Biochemist: One tryptophan sits among the many lysines and arginines of this site, on a TfoX/Sxy family protein from Larkinella. The binder is a nanobody, numbered sequentially rather than by an antibody scheme.

The target sequence: MAYNEKLANRVREELASFPTLEEQTKRGGLSFRIDHKLVVHVKDDELMIRCEKEMTDELSGRPGARPYVMKGRQVMKGWLLIDPVGTSRQADLTDWLIITLAATARAKTTRKRAK

The starting nanobody: QVKLQESGGGLVQPGESLTLSCAVSVRGRIIYIMGWYRQAPGKQREMVASIDDDGDTVYLDSVKGRFTVSRDNTKNTVKLQMNSLKPEDTAIYYCNAVVDYLGDLDEYWGQGTQVTVSS

Where does it sit?

Structural biologist: Its CDR3 lies by that tryptophan, target W79, and reaches target K26, R27, R33 and R50. CDR1 meets target M76, while CDR2 faces target K53, Q74 and K77. Every structure here, like every gain, loss or neutral effect, is computed rather than measured.

Biochemist: What does D100→G + L102→G do in CDR3?

Structural biologist: Predicted affinity falls. Binder D100 gives up its salt bridge to target R50. Binder G102 keeps the backbone hydrogen bonds to target R33 and L38, but lacks the leucine's packing against target H36 and K37. Backbone bonds alone seem insufficient, and the start remains the best design so far.

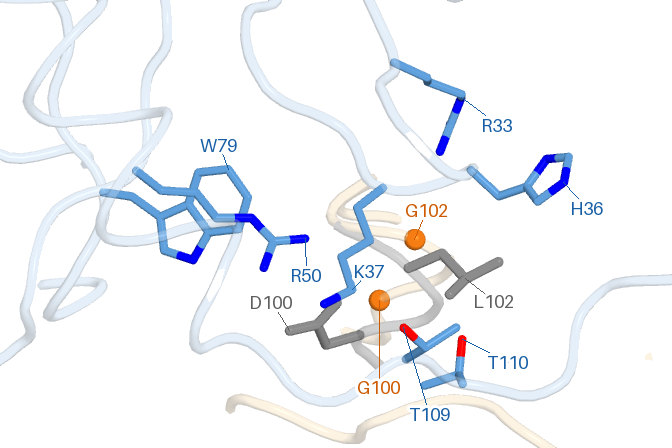
L102→G and D100→G near target R33, K37 and R50, with old side chains gray, new ones orange and target residues blue. Each close-up shows one of several predicted models, with close polar atoms joined by dashes; the discussion ignores those that don't recur across predictions.

Biochemist: And G28→D in CDR1 + D56→T in CDR2?

Structural biologist: That pair outperforms the start in silico and is carried forward. Binder T56 trades a salt bridge with target K77 for a hydrogen bond, and its backbone bonds to target Q74. Binder D28 only grazes target T110. Extra acid may suit this basic surface, but the contacts don't clearly explain the gain.

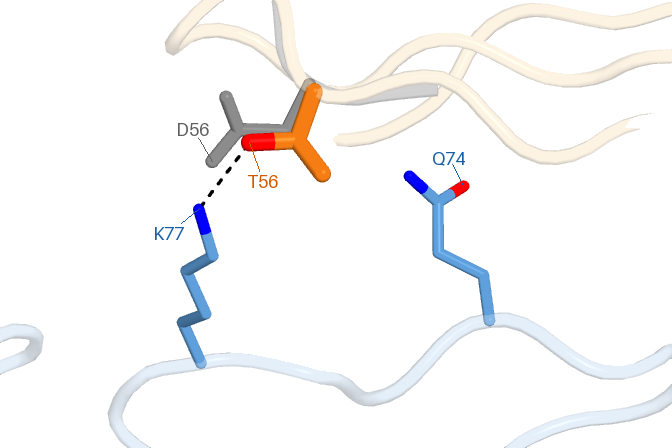
D56→T beside target Q74 and K77.

Biochemist: Building on that, L102→I + E107→G, both in CDR3?

Structural biologist: Predicted binding is greatly reduced, and the complex cannot be placed reliably. Binder L102 normally pairs its backbone with target L38, whereas binder E107 only brushes target M70. Isoleucine branches close to the backbone and might disturb that pairing, though glycine could also loosen the loop.

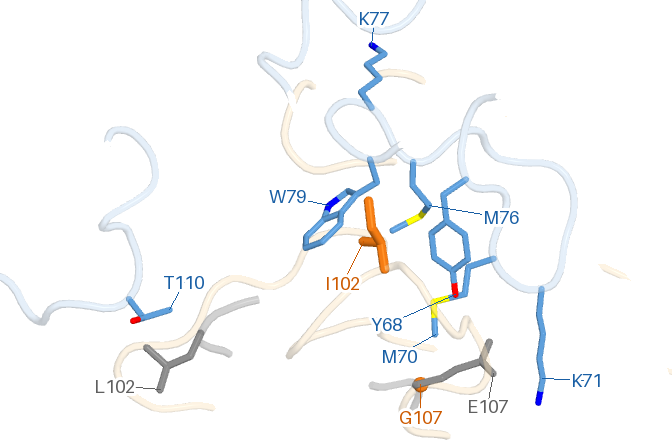
L102→I and E107→G, laid onto the earlier pose, with target Y68, M70 and W79.

Biochemist: How about I30→S in CDR1 + V98→I in CDR3?

Structural biologist: They are predicted to be tolerated, with no real gain, so neither is kept. Binder position 30 loses its packing on target T109 and merely skims target K108. Binder I98 rests against target M70, as the valine does.

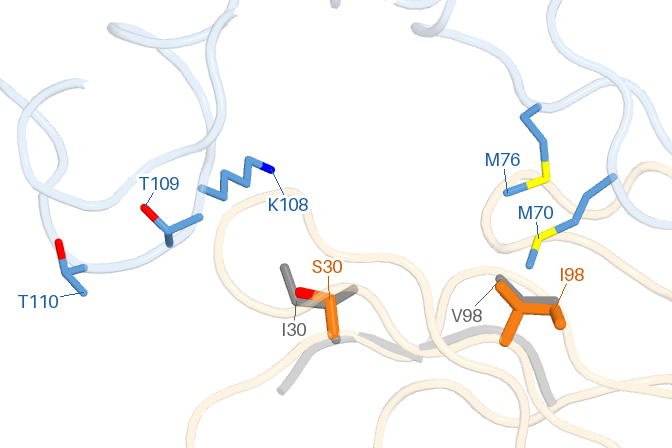
V98→I and I30→S with target M70, K108 and T109.

Biochemist: What follows from D104→N + L105→F in CDR3?

Structural biologist: The variant is far inferior by the score. Binder N104 can hydrogen-bond to target R27 but forfeits the salt bridges to target K26 and R33. Binder F105 keeps target W79 while exchanging target Y68 for M70 and M76. The nanobody shifts, and its D52 and T56 let go of target K77. Lost charge and added bulk are both plausible causes.

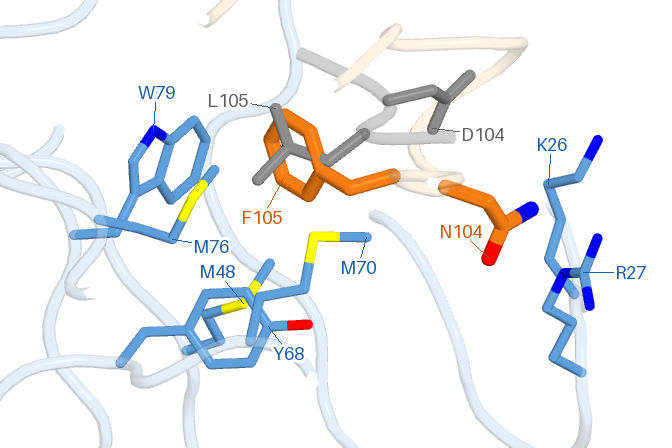
L105→F and D104→N with target K26, R27, Y68 and W79.

Biochemist: Then T56→Y in CDR2 + G103→L in CDR3?

Structural biologist: This step is predicted to be severely damaging, leaving no trustworthy model of the complex. In the best design so far, binder T56 bonds to target Q74 and K77, and binder G103 lies just against target L38, R50 and W79. There may be little room for a side chain at 103, but the tyrosine could share the blame.

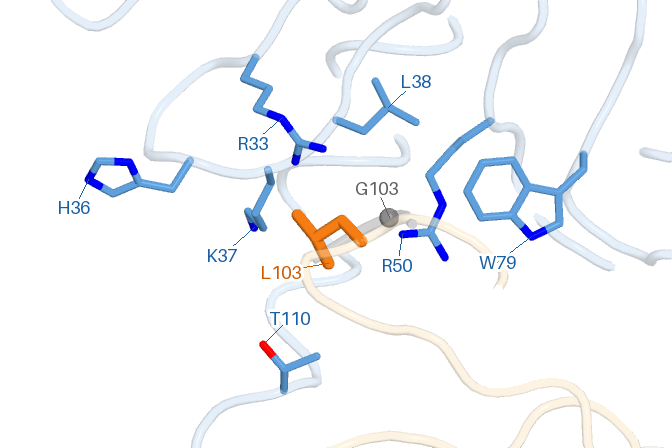
G103→L, laid onto the earlier pose, near target L38, R50 and W79.

Biochemist: What about Y32→R in CDR1 + G103→E?

Structural biologist: Predicted affinity falls steeply. Binder R32 loses the tyrosine's hydrogen bond to the target K77 backbone and brings positive charge near target R111. Binder E103 forms salt bridges with target R33, R50 and R111, but the nanobody moves, parting its D100 from target R50 and its L102 from target L38. The new bridges apparently cannot repay those losses.

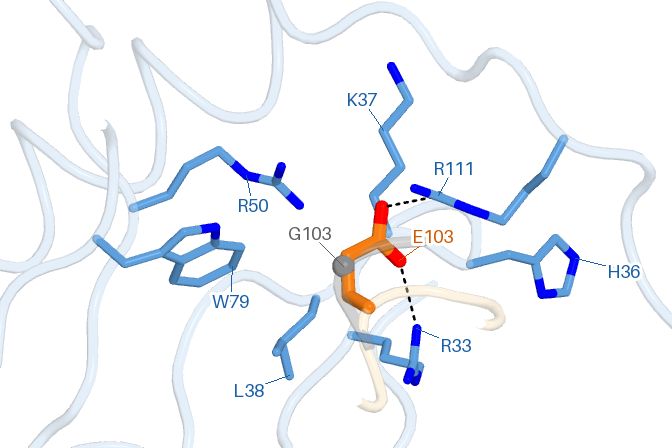
G103→E with target R33, R50 and R111.

Biochemist: And Y32→Q + D52→L, the latter in CDR2?

Structural biologist: It underperforms in silico. Binder Q32 hydrogen-bonds to target K53 and lies against target M76 and W79. Binder L52 contacts target Q74 but cannot pair with target K77, and the bridge from binder D54 to target K53 also goes. A thinner polar network around these lysines is the likely cost.

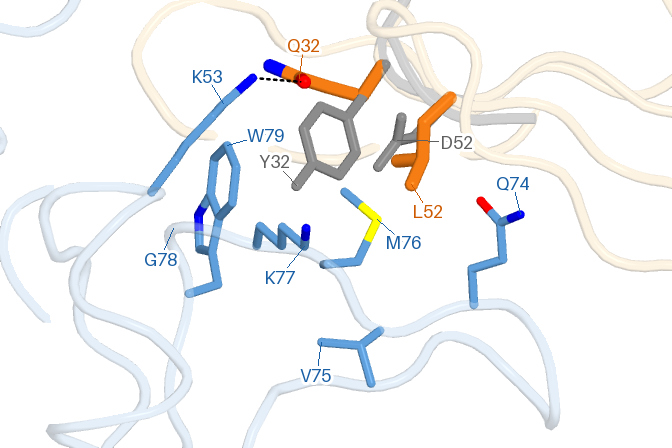
Y32→Q and D52→L with target K53, Q74 and K77.

Biochemist: How does I30→N + I33→Y in CDR1 + G103→M fare?

Structural biologist: It is much inferior by the score. Binder N30 drops away from target T109, while binder Y33 adds a hydrogen bond to the target V75 backbone. Binder M103 pushes in among target K37, L38 and R50. Meanwhile, binder L102 loses its bond to target R33, and binder D52 and T56 lose target K77. Filling that space may displace existing contacts.

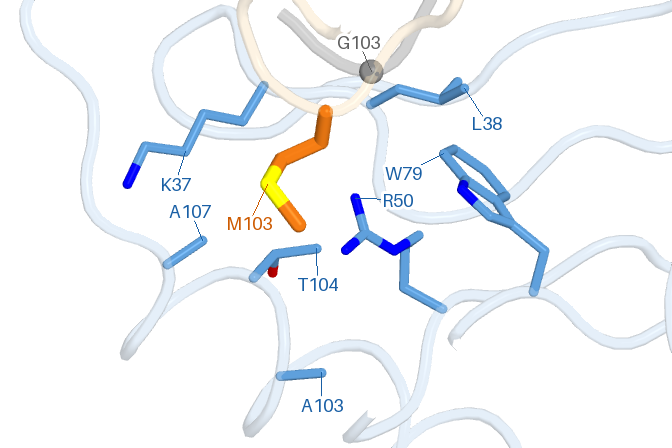
G103→M among target K37, L38 and R50.

Biochemist: What of D100→A + L102→I?

Structural biologist: Predicted binding is sharply reduced, with no dependable binding geometry. Alanine cannot replace binder D100's bridge to target R50. Both variants with binder I102 behave this way, which casts suspicion on the isoleucine without isolating it.

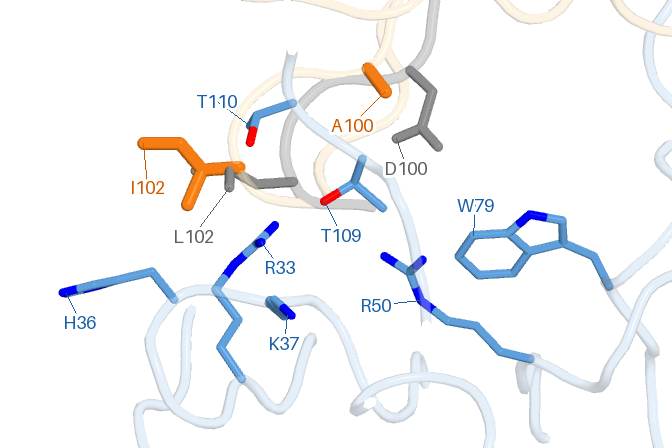
L102→I and D100→A near target R33, K37 and R50.

Biochemist: And D100→H + L102→S?

Structural biologist: Predicted affinity falls a long way. Binder H100 only brushes target R50. Binder S102 retains the backbone bond to target R33 but loses both the packing on target K37 and the pairing with target L38. A small polar group seems a poor substitute for leucine against a lysine's hydrocarbon stem.

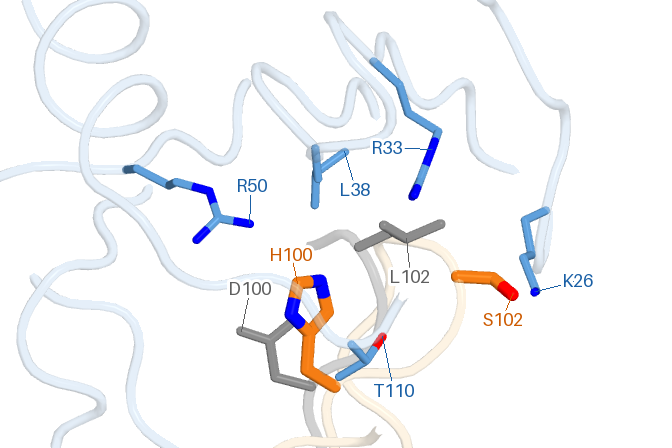
L102→S and D100→H, the old binder laid onto the new pose, with target R33, L38 and R50.

Biochemist: What happens with Y32→E + V58→D, the latter in CDR2?

Structural biologist: The pair is predicted to be advantageous and becomes the best design so far. Binder E32 replaces packing against target K53 with a salt bridge, and lies along target M76 and W79. Binder D58 leaves target Q74 without finding a lasting partner, and binder T56 loses its hydrogen bonds. The new bridge is the likeliest benefit, although both changes add negative charge.

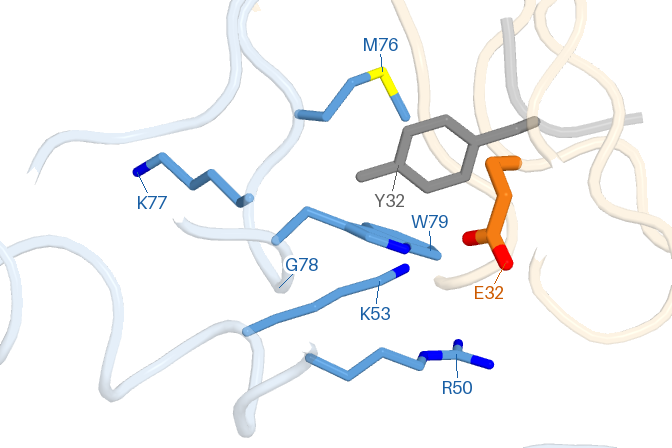
Y32→E with target K53, M76 and W79.

Biochemist: From there, I33→F + D53→A in CDR2 + L102→F?

Structural biologist: This underperforms badly in silico. Binder F33 meets target Q74 and M76, just as the isoleucine does. Binder A53 gives up the bridge to target K53. Binder F102 keeps its backbone bonds but swaps target K37 for T109. The missing acid and the altered packing could each contribute.

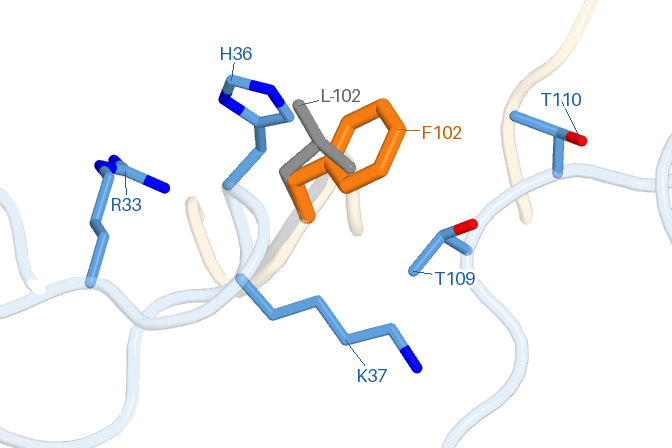
L102→F with target H36, K37 and T109.

Biochemist: What does G103→D + E107→N give?

Structural biologist: It is predicted to be highly damaging, and no convincing complex emerges. Binder E107 had come to rest on target M70, and asparagine shortens and neutralizes it. Aspartate at binder position 103 might seem suited to the nearby arginines, yet every variant with a side chain there does much worse, suggesting that space or backbone flexibility matters more.

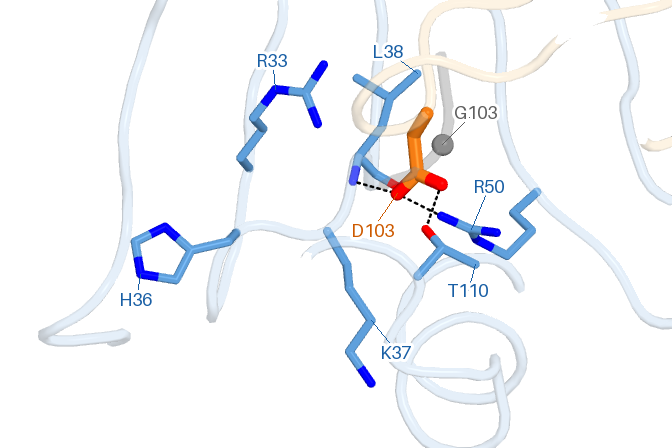
G103→D near target R33, L38 and R50.

Biochemist: And I30→T + Y101→F in CDR3 + L102→F?

Structural biologist: Predicted binding is heavily reduced, and the binder's placement becomes uncertain. Before the changes, binder I30 leans on target K108 and T110, binder L102 on target H36 and K37, and binder Y101 has no stable partner. Phenylalanine at 102 is a recurring suspect, but the effects cannot be separated.

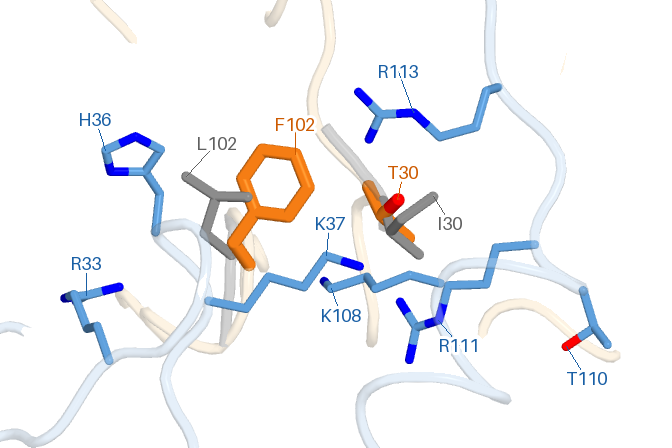
L102→F and I30→T near target H36, K37, K108 and T110.

Biochemist: How about D106→N + E107→L in CDR3?

Structural biologist: That is inferior by the score. Binder N106 keeps only a hydrogen bond to target R27 where the aspartate makes a salt bridge. Binder L107 scarcely reaches target M70, so removing two negative charges appears to buy little hydrophobic contact.

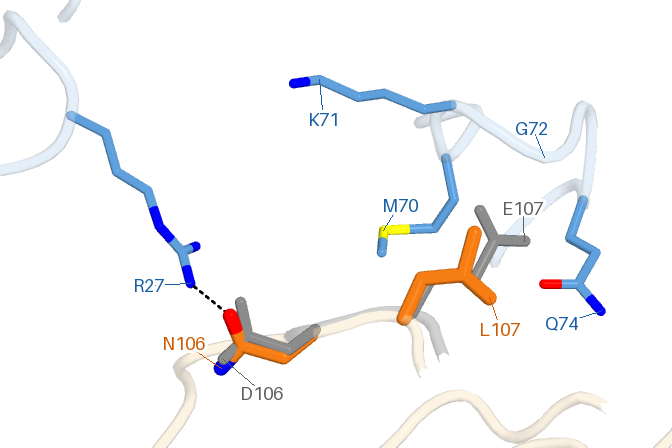
E107→L and D106→N with target R27, M70 and K71.

Biochemist: What about D53→N + D58→F + D100→V?

Structural biologist: Predicted affinity falls substantially. Binder N53 downgrades the bridge with target K53 to a hydrogen bond, binder F58 hardly meets target Q74, and binder V100 loses target R50 and W79. The nanobody also shifts. Stripping three acids probably weakens its attraction to this positive surface.

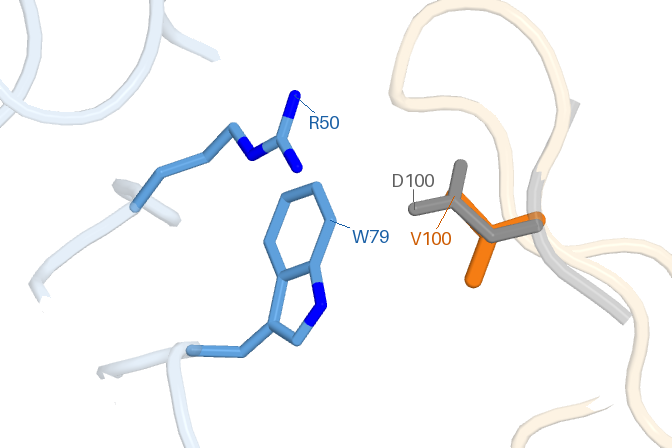
D100→V with target R50 and W79.

Biochemist: And T56→D + V98→I + E107→D?

Structural biologist: Predicted binding is improved, and all three are kept. Binder D56 restores the bridge to target K77, where the threonine had lost contact. Binder I98 adds target Q74 to its packing on M70 and M76, and binder D107 leaves target M70 to pair with target K71. Framework residues Y37 and M47 now press against target K71 and R73, respectively. The new bridges plausibly help, though no single change can take the credit.

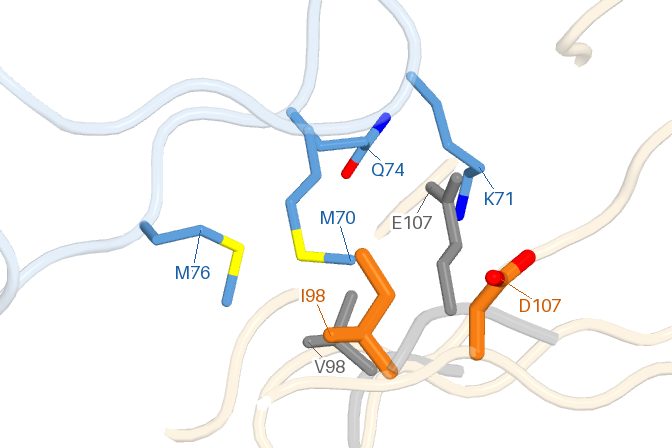
V98→I and E107→D with target M70, K71, Q74 and M76.

Biochemist: Which design comes out on top?

Structural biologist: That one, which is far superior to the start by the score and has a confidently predicted interface. It carries G28→D + Y32→E + V58→D + V98→I + E107→D, with position 56 back to aspartate.

The final nanobody: QVKLQESGGGLVQPGESLTLSCAVSVRDRIIEIMGWYRQAPGKQREMVASIDDDGDTDYLDSVKGRFTVSRDNTKNTVKLQMNSLKPEDTAIYYCNAIVDYLGDLDDYWGQGTQVTVSS

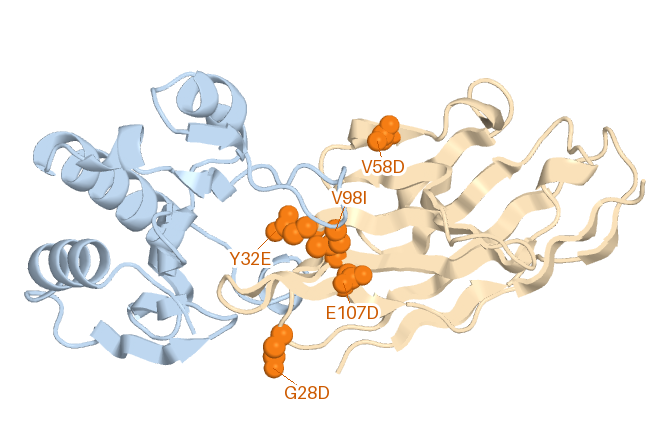
The whole final complex, target pale blue and binder pale orange, with side chains that differ from the start as orange spheres.

Biochemist: So what does this target want from a binder?

Structural biologist: The predictions favor well-placed acids around a hydrophobic center. Binder E32 pairs with target K53, binder D52, D54 and D56 with target K77, and binder D58 with target R73. In CDR3, D100 meets target R50, D104 meets target K26 and R33, D106 meets target R27, and D107 meets target K71. Aliphatic side chains at binder positions 33, 98 and 105 cover the patch formed by target Y68, M70, M76 and W79.

They also favor leucine at binder position 102, its backbone bonded to target R33 and L38, followed by glycine at 103. The things to avoid are replacing either of those, neutralizing the CDR3 acids and adding positive charge at binder position 32. Since the changes always come in combinations, each preference remains an inference.